The starting design is a 71-residue minibinder that lays its second and third helices against a largely helical surface of its target, a bacterial co-chaperone DjlA N-terminal domain-containing protein.

Target: MEPARWILELMFLTAWSDGTFGSSEALAIHKLVAQVPLLRGLRQTGGIDLAAKRRLDERGLEACVREAAAAITDRAQRELAFQSCARVSGADGAFGPEEATVLRILREAWQFSDEDVQRLLVLATRP

Starting design: MNKALEALLKLMKKKKGSFPWSMFEMVSMMLEAFEDTEDEEDRKVLEEIRKIYEEERELFARKMFKEINKQ

A model of the two together, with the target as the first chain:
């Protein structure tokens, strides 16, 4: 499976993580898919959001996130995924414990330092 | 002096610590739109807007960082 699809999976898991998928998160994902070269090829794939929701309901958040994290092995793609999830989770200016859980699992799986995380979170605020 | 820039600066000061994503986008667009201005008063306002913008990005990132580390 392509890294781009796993990154998109993580973004949808983030958007669904508190049980709802708001318009702010949807817009953030749409913009990232349209503007990030790696993600652009997935722009027209319908149903990925609902498929992610079904997997989340069946397996739980942690299992889904860890599976996607294990599938992304390239450092630059891991950093892009982290930034993308942070951007989705901050879309309405609020940041909840479920979104924090996604980012915490990714940080642990990829062994990002405090400095890495802080840098990536600042980069996620760039429109 | 540009009244849109003054209004943006006032809003930014009012919303410090609580910027939504749309506000980061709006500020970024305004900074780009006026980057080549030759008006001295506008330049001074833009410098203050840029300073607050960067501070708020750091603050937002630190708030997220703290939440990630809570467990």
């Amino acid at each position: 499976m392509e890294p781009a699809r796993w990154i998109l999976e993580l973004m949808f898991l983030t958007a669904w993580s508190d049980g709802t998928f708001g318009s702010s998160e949807a817009l953030a994902i749409h913009k990232l898919v349209a503007q990030v070269p790696l993600l652009r090829g997935l722009r027209q794939t319908g149903g990925i959001d609902l498929a992610a929701k079904r997997r989340l309901d069946e397996r739980g958040l942690e299992a889904c996130v860890r599976e996607a994290a294990a599938a992304i092995t390239d450092r630059a793609q891991r950093e892009l995924a982290f930034q993308s999830c942070a951007r989705v989770s901050g879309a309405d200016g609020a940041f909840g414990p479920e979104e924090a859980t996604v980012l915490r699992i990714l940080r642990e799986a990829w062994q990002f330092s405090d400095e890495d995380v802080q840098r990536l979170l600042v980069l996620a605020t760039r429109p | 002096m540009n009244k849109a820039l003054e209004a943006l600066l006032k809003l930014m000061k009012k919303k410090k610590g609580s910027f939504p994503w749309s506000m980061f986008e709006m500020v970024s667009m305004m900074l780009e739109a006026f980057e080549d201005t030759e008006d001295e008063e506008d330049r001074k306002v833009l410098e203050e807007i840029r300073k607050i913008y960067e501070e708020e990005r750091e603050l937002f990132a630190r708030k997220m960082f703290k939440e990630i580390n809570k467990q």

On the binder's second helix, Trp21 lies against the target's Arg87, Ala91 and the stretch from Ala124 to Pro127, while Glu25 forms a salt bridge with the target's Lys31. On its third helix, Met64, Phe65 and Ile68 cover a patch around the target's Phe95 and Leu121, flanked by hydrogen bonds from the binder's Arg57 and Asn69.

All structures and effects on binding here are a prediction model's plausible guesses, and none has been measured. Each round edits the parent, the best design up to that point.

## Round 1: Position 25

What happens when Glu25 is changed to Leu? Predicted affinity falls, and the parent stays. Glutamate pairs with the target's Lys31 and touches Pro127, and leucine has no charge to offer the lysine. That may explain the loss, though the edited binder cannot be placed reliably enough to read its contacts.

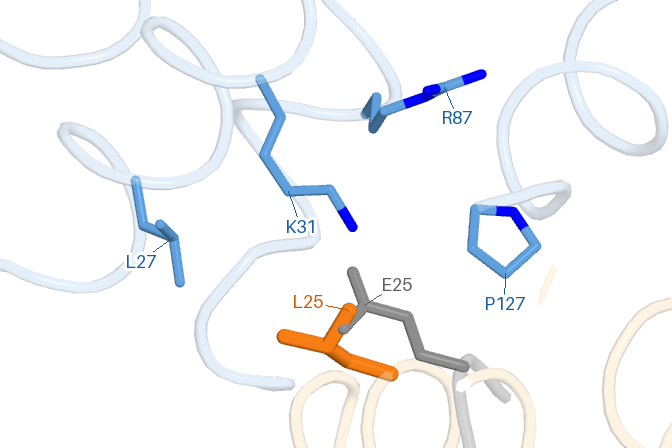
Glu25 to Leu near Lys31, Arg87 and Pro127, with the old side chain gray, the new one orange and target residues blue. Throughout, dashed lines are the polar contacts of just the one model drawn; some don't hold up in repeat predictions, and the text doesn't count them.

## Round 2: Positions 57, 65 and 71

How does the binder take Arg57 to Phe, Phe65 to Tyr and Gln71 to Glu together? It is a far poorer predicted binder, and the edits are dropped. Phenylalanine cannot make arginine's hydrogen bonds to the target's Thr125 and Val122 backbone, and tyrosine brings a hydroxyl toward a patch that includes Val117 and Leu121. Gln71 only grazes the target. With no dependable pose, the cause stays open.

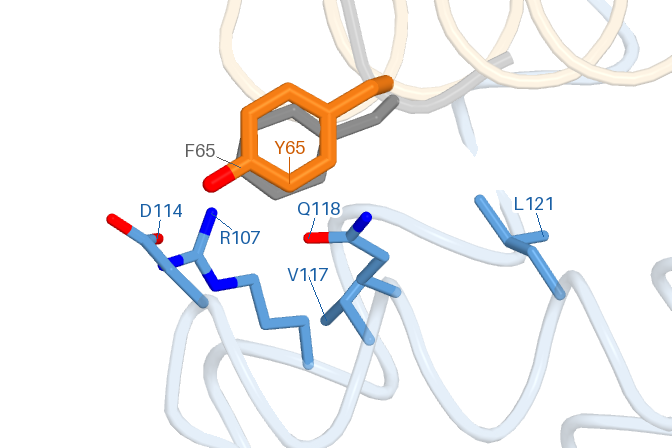
Phe65 to Tyr beside the target's Asp114, Val117, Gln118 and Leu121.

## Round 3: Position 21

What does Trp21 to His do? Predicted affinity holds about level, so the parent stays. The smaller ring loses the target's Ala124, Arg126 and Pro127 but keeps Arg87, Ala91 and Thr125. It adds a hydrogen bond to Arg87, and its backbone bonds to that of Ala91. Polar contacts may be making up for lost surface.

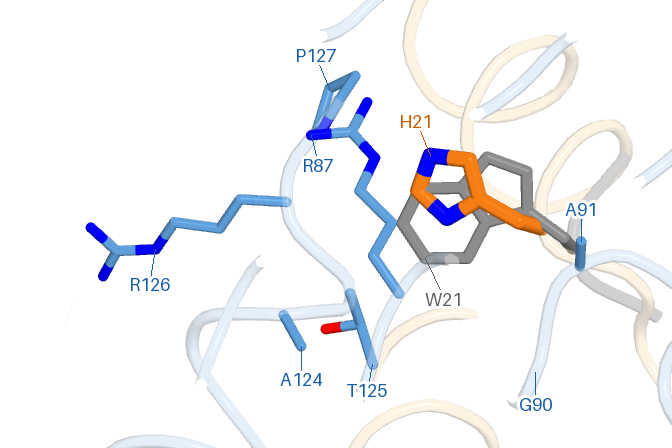
Trp21 to His with the target's Arg87, Ala91 and Thr125.

## Round 4: Positions 25, 57 and 68

Now take Glu25 to Gln, Arg57 to Asp and Ile68 to Ser: what follows? Predicted affinity falls sharply, and none is kept. Glutamine removes the charge facing the target's Lys31, aspartate shortens and reverses the charge of the side chain at Thr125, and serine withdraws hydrophobic bulk from Phe95, Leu103 and Leu121. Any could contribute, and no trustworthy pose emerges.

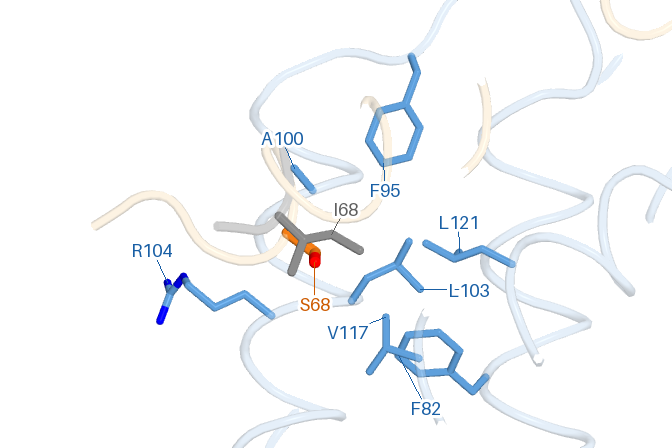
Ile68 to Ser among the target's Phe95, Leu103, Arg104 and Leu121.

## Round 5: Position 21

And if Trp21 goes to Phe? Predicted affinity is about unchanged, and the parent remains. Phenylalanine keeps the target's Arg87, Ala91, Ala124 and Thr125, picks up Gly90, and no longer reaches Arg126 or Pro127. Together with histidine, it suggests that tryptophan's full reach is dispensable.

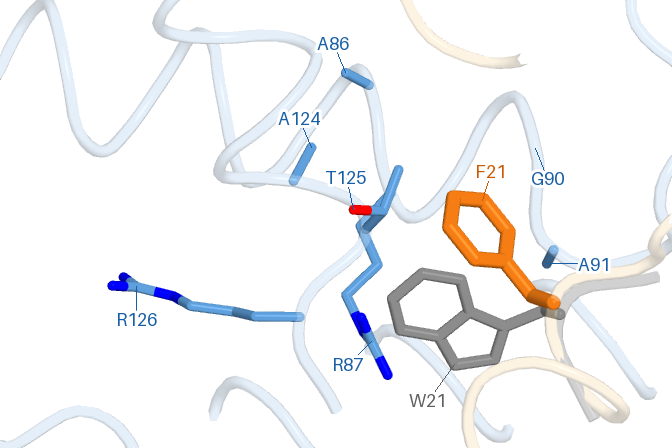
Trp21 to Phe against the target's Arg87, Gly90, Ala91 and Thr125.

## Round 6: Positions 28, 57 and 71

Where do Ser28 to Asp, Arg57 to Tyr and Gln71 to Met lead? They give a much poorer predicted binder and are set aside. Aspartate puts a charge where serine rests on the target's Pro127, and a rigid ring replaces the flexible arginine at Val122 and Thr125. Methionine replaces a marginal contact with Arg104. The new pose is too uncertain to single out an edit.

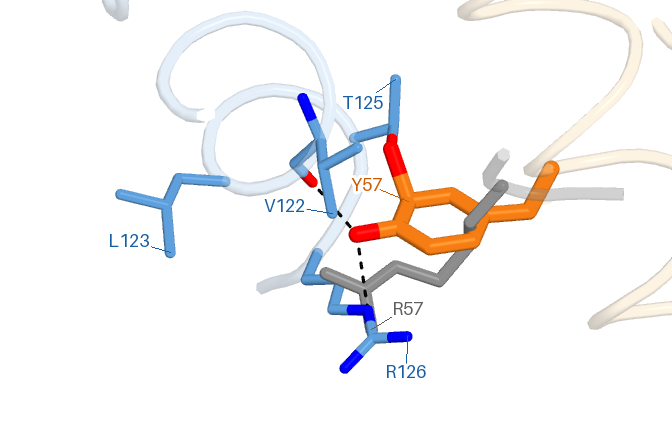
Arg57 to Tyr near the target's Val122, Thr125 and Arg126.

## Round 7: Positions 20, 68 and 71

What comes of Pro20 to Ala, Ile68 to Val and Gln71 to Lys? Predicted affinity stays about the same, as the comparison leaves the parent in place. Ala20 settles against the target's Asp92, while Lys71 finds no lasting partner. Val68 keeps Leu103 and reaches Val117 but gives up Phe95, Arg104 and Leu121. The binder's Glu67 gains a salt bridge with the target's Arg104, so gains and losses may cancel.

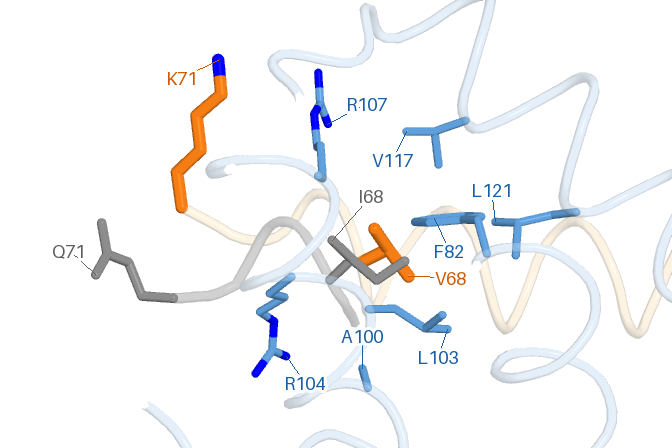
Ile68 to Val and Gln71 to Lys with the target's Leu103, Arg104 and Val117.

## Round 8: Position 28

How much does Ser28 to Ala matter? The result is a comparable predicted binder, and the edit is not carried forward. Both small side chains rest on the target's Pro127, so the serine hydroxyl appears to add little.

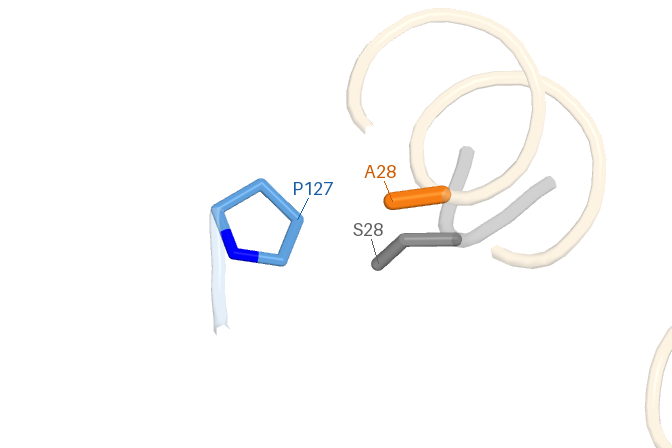
Ser28 to Ala next to the target's Pro127.

## Round 9: Positions 21, 29 and 62

What about Trp21 to Leu, Met29 to Ala and Arg62 to Lys? Predicted affinity rises, and this design becomes the parent. Leu21 sits compactly on the target's Arg87, Gly90 and Ala91, and the binder's Phe24 now meets Thr125, which tryptophan used to touch. Positions 29 and 62 have no steady target contact before or after. A closer fit around leucine is plausible, but the credit belongs to all three edits together.

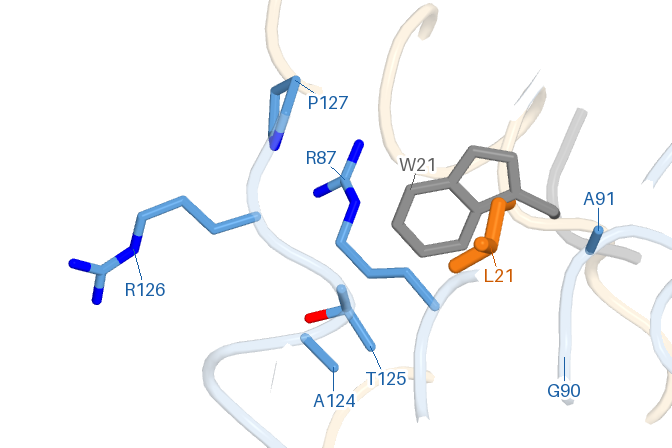
Trp21 to Leu by the target's Arg87, Gly90 and Ala91.

## Round 10: Position 25

What is the effect of Glu25 to Ala? This is a poorer predicted binder, so glutamate stays. In this parent it forms salt bridges with both Lys31 and Arg87 of the target. Alanine loses them and only brushes Pro127, which suggests that the charge pairing matters.

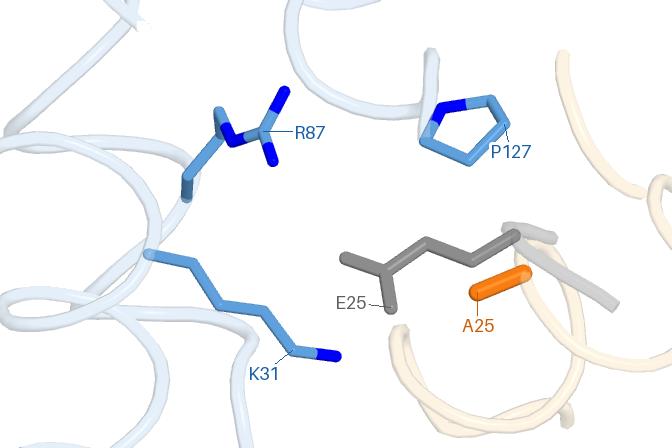
Glu25 to Ala facing the target's Lys31, Arg87 and Pro127.

## Round 11: Position 65

Which way does Phe65 to Leu move things? It makes a better predicted binder and the next parent. Leucine keeps the target's Asp114 and Val117 while letting go of Gln118. The binder's Glu58, Asn69 and Gln71 gain hydrogen bonds to the target's Gln118, Arg107 and Thr101, respectively, although some packing is lost elsewhere. The smaller hydrophobic side chain may let the third helix seat more favorably.

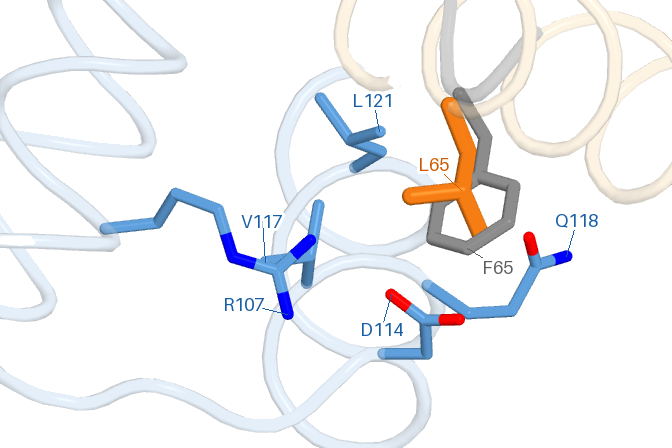
Phe65 to Leu beside the target's Asp114, Val117 and Gln118.

## Round 12: Position 25

How does Glu25 to Leu fare in this parent? Predicted affinity falls, and the edit is discarded. Leucine still lies on the target's Pro127, but the salt bridges to Lys31 and Arg87 are gone. Hydrophobic contact seems an inadequate substitute beside these positive charges.

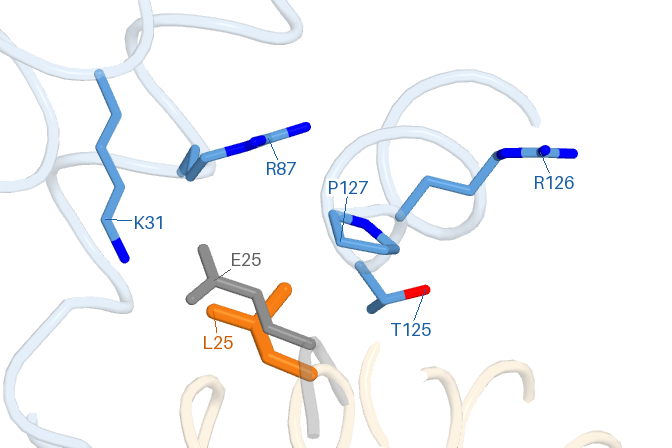
Glu25 to Leu with the target's Lys31, Arg87 and Pro127.

## Round 13: Position 60

What does the binder make of Phe60 to Trp? Predicted affinity rises, and Trp60 is carried forward. Phenylalanine in this parent touches the target's Thr125, whereas tryptophan spans both Thr125 and Leu121. The larger ring probably helps by covering more nonpolar surface.

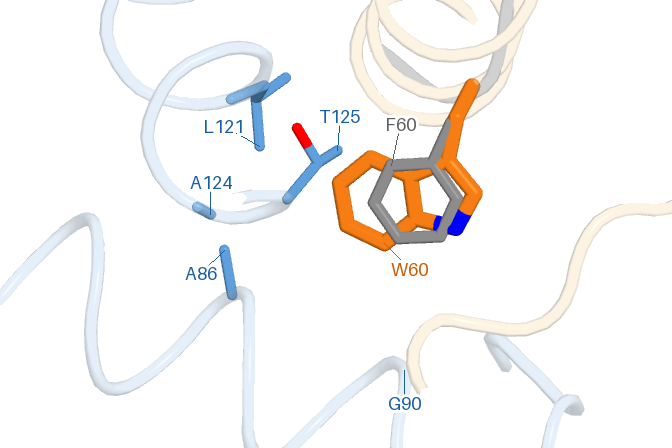
Phe60 to Trp near the target's Leu121 and Thr125.

## Round 14: Position 25

With Trp60 in place, what does Glu25 to Leu give? It gives a poorer predicted binder, and the parent stands. As before, contact with the target's Pro127 survives while pairing with Lys31 and Arg87 disappears. The preference for glutamate persists as the rest of the interface changes.

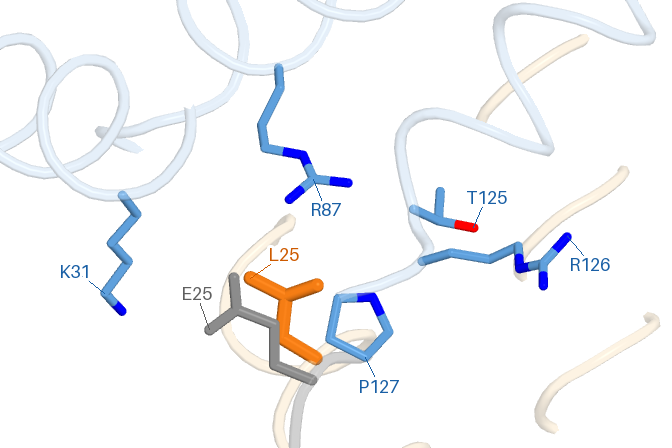
Glu25 to Leu amid the target's Lys31, Arg87 and Pro127.

## Round 15: Positions 21, 67 and 68

Suppose Leu21 goes to Gln, Glu67 to Arg and Ile68 to Trp: what then? Predicted affinity falls steeply, and the parent is retained. Glutamine makes the contact with the target's Arg87, Gly90 and Thr125 more polar, and arginine reverses the charge beside Phe95. Tryptophan may be too large for isoleucine's place among Phe95, Leu103 and Arg104. Without a credible pose, these remain conjectures.

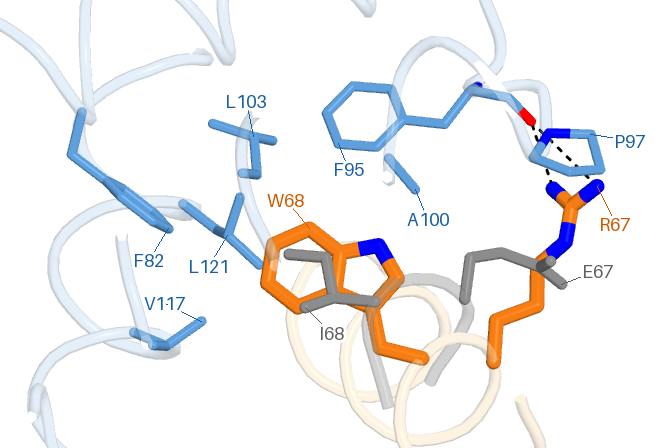
Ile68 to Trp and Glu67 to Arg around the target's Phe95, Ala100 and Leu103.

## Round 16: Positions 24, 57 and 62

How do Phe24 to His, Arg57 to His and Lys62 to Asn work out? The design is a far poorer predicted binder and goes no further. Both histidines hydrogen-bond to the target's Thr125, and Asn62 bonds to Gln118. Meanwhile, position 57 loses the target's Val122, and the binder's Glu58 loses its backbone bond to Gln118. Burying polar groups may be costly, but the contacts do not explain so large a drop.

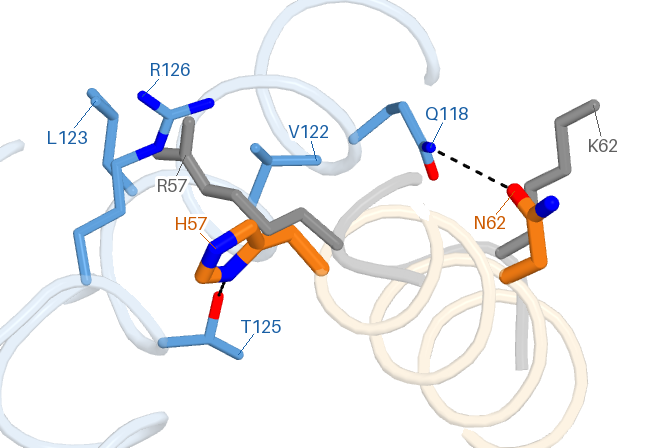
Arg57 to His and Lys62 to Asn with the target's Gln118, Val122 and Thr125.

## Round 17: Positions 24, 57 and 65

What results from Phe24 to Met, Arg57 to Glu and Leu65 to Thr? Predicted affinity falls a long way, so the parent stays. Met24 keeps the target's Thr125, and Glu57 turns a like-charge encounter with Arg126 into a salt bridge. Thr65, however, trades packing on Asp114 and Val117 for a hydrogen bond to Gln118. That lost packing is one possible cause, and a new salt bridge does not rescue the set.

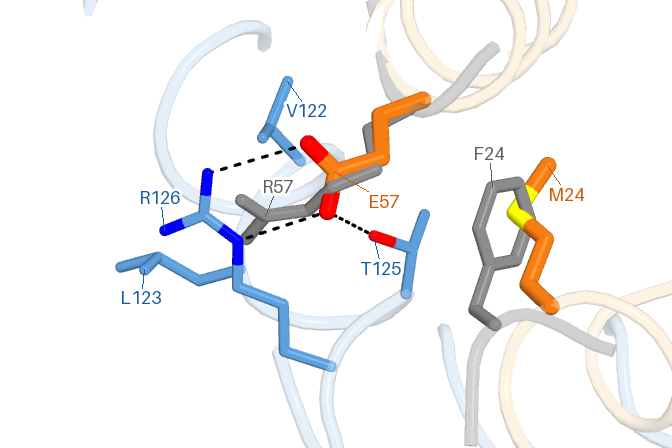
Arg57 to Glu and Phe24 to Met near the target's Val122, Thr125 and Arg126.

## Round 18: Positions 22, 57 and 67

Where do Ser22 to Pro, Arg57 to Ala and Glu67 to Ile leave the design? It is a better predicted binder and takes over as parent. Pro22 reaches the target's Gly93, where serine had no steady contact, and Ile67 offers Phe95 a nonpolar partner. Ala57 still touches Thr125, shedding arginine's hydrogen bonds along with its positive charge near Arg126. The binder's Tyr53 now bonds to the target's Thr125 backbone. Each edit could help, but none is tested alone.

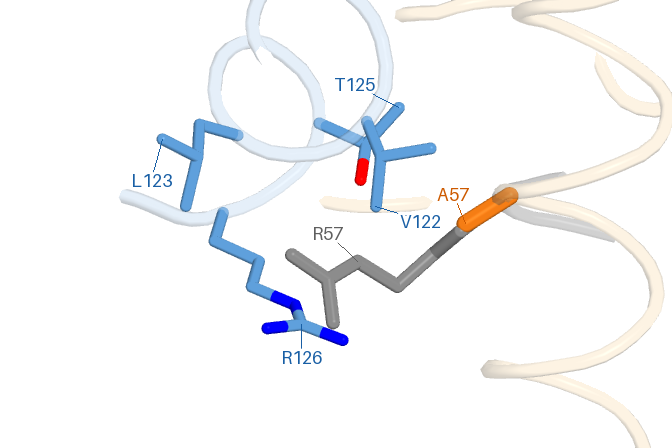
Arg57 to Ala by the target's Val122, Thr125 and Arg126.

## Round 19: Positions 53, 58 and 69

What do Tyr53 to Lys, Glu58 to Asp and Asn69 to Asp bring? Predicted affinity is much the same, and the parent is kept. Lys53 loses the bond to the target's Thr125 backbone, and Asp58 keeps only its backbone bond to Gln118. Asp69 turns a hydrogen bond with Arg107 into a salt bridge, but also sits near the negative Asp114, which may offset the attraction.

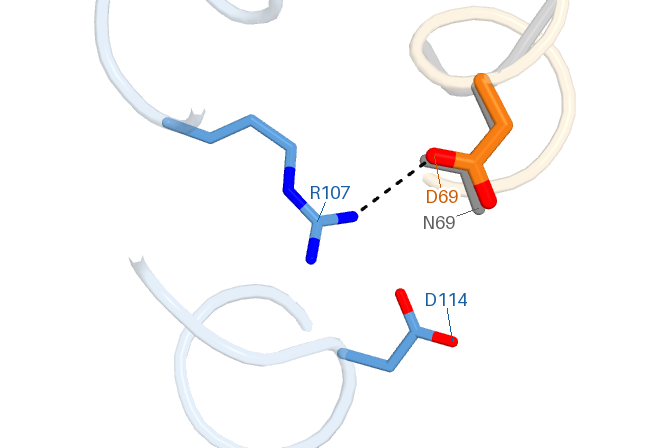
Asn69 to Asp with the target's Arg107 and Asp114.

## What the target asks of a binder

The best design comes from round 18 and is a far better predicted binder than the start, with a confidently modelled interface. It carries Trp21 to Leu, Ser22 to Pro, Met29 to Ala, Arg57 to Ala, Phe60 to Trp, Arg62 to Lys, Phe65 to Leu and Glu67 to Ile.

Final design: MNKALEALLKLMKKKKGSFPLPMFEMVSAMLEAFEDTEDEEDRKVLEEIRKIYEEEAELWAKKMLKIINKQ

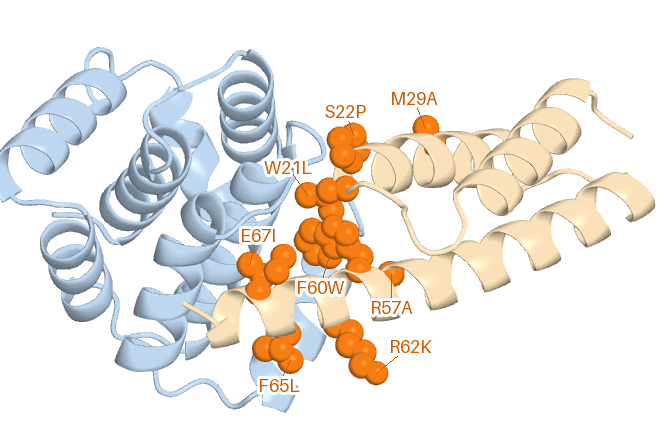
The whole final complex, with the target pale blue, the binder pale orange and side chains that differ from the start as orange spheres.

The predictions favor a hydrophobic face on the binder's third helix, sized to fit. Single edits support a large ring at position 60, against the target's Leu121 and Thr125, and leucine over phenylalanine at 65, against Val117. The binder's Met64, Ile67 and Ile68 cover the target's Phe95, while its Glu58 and Asn69 supply hydrogen bonds to Gln118 and Arg107.

On the second helix, the predictions favor glutamate at position 25, facing the target's Lys31; leucine and alanine there both lower predicted affinity. Position 21 accepts side chains smaller than tryptophan, and either serine or alanine serves at 28. Leu21, Pro22, Ala57 and Ile67 are supported only as parts of combinations.

With the same caution about combined edits, the predictions argue against rings or acids at 57, tyrosine or threonine at 65, and serine or tryptophan at 68. Above all, they favor keeping the charge at 25 and the close hydrophobic fit over simply adding polar contacts.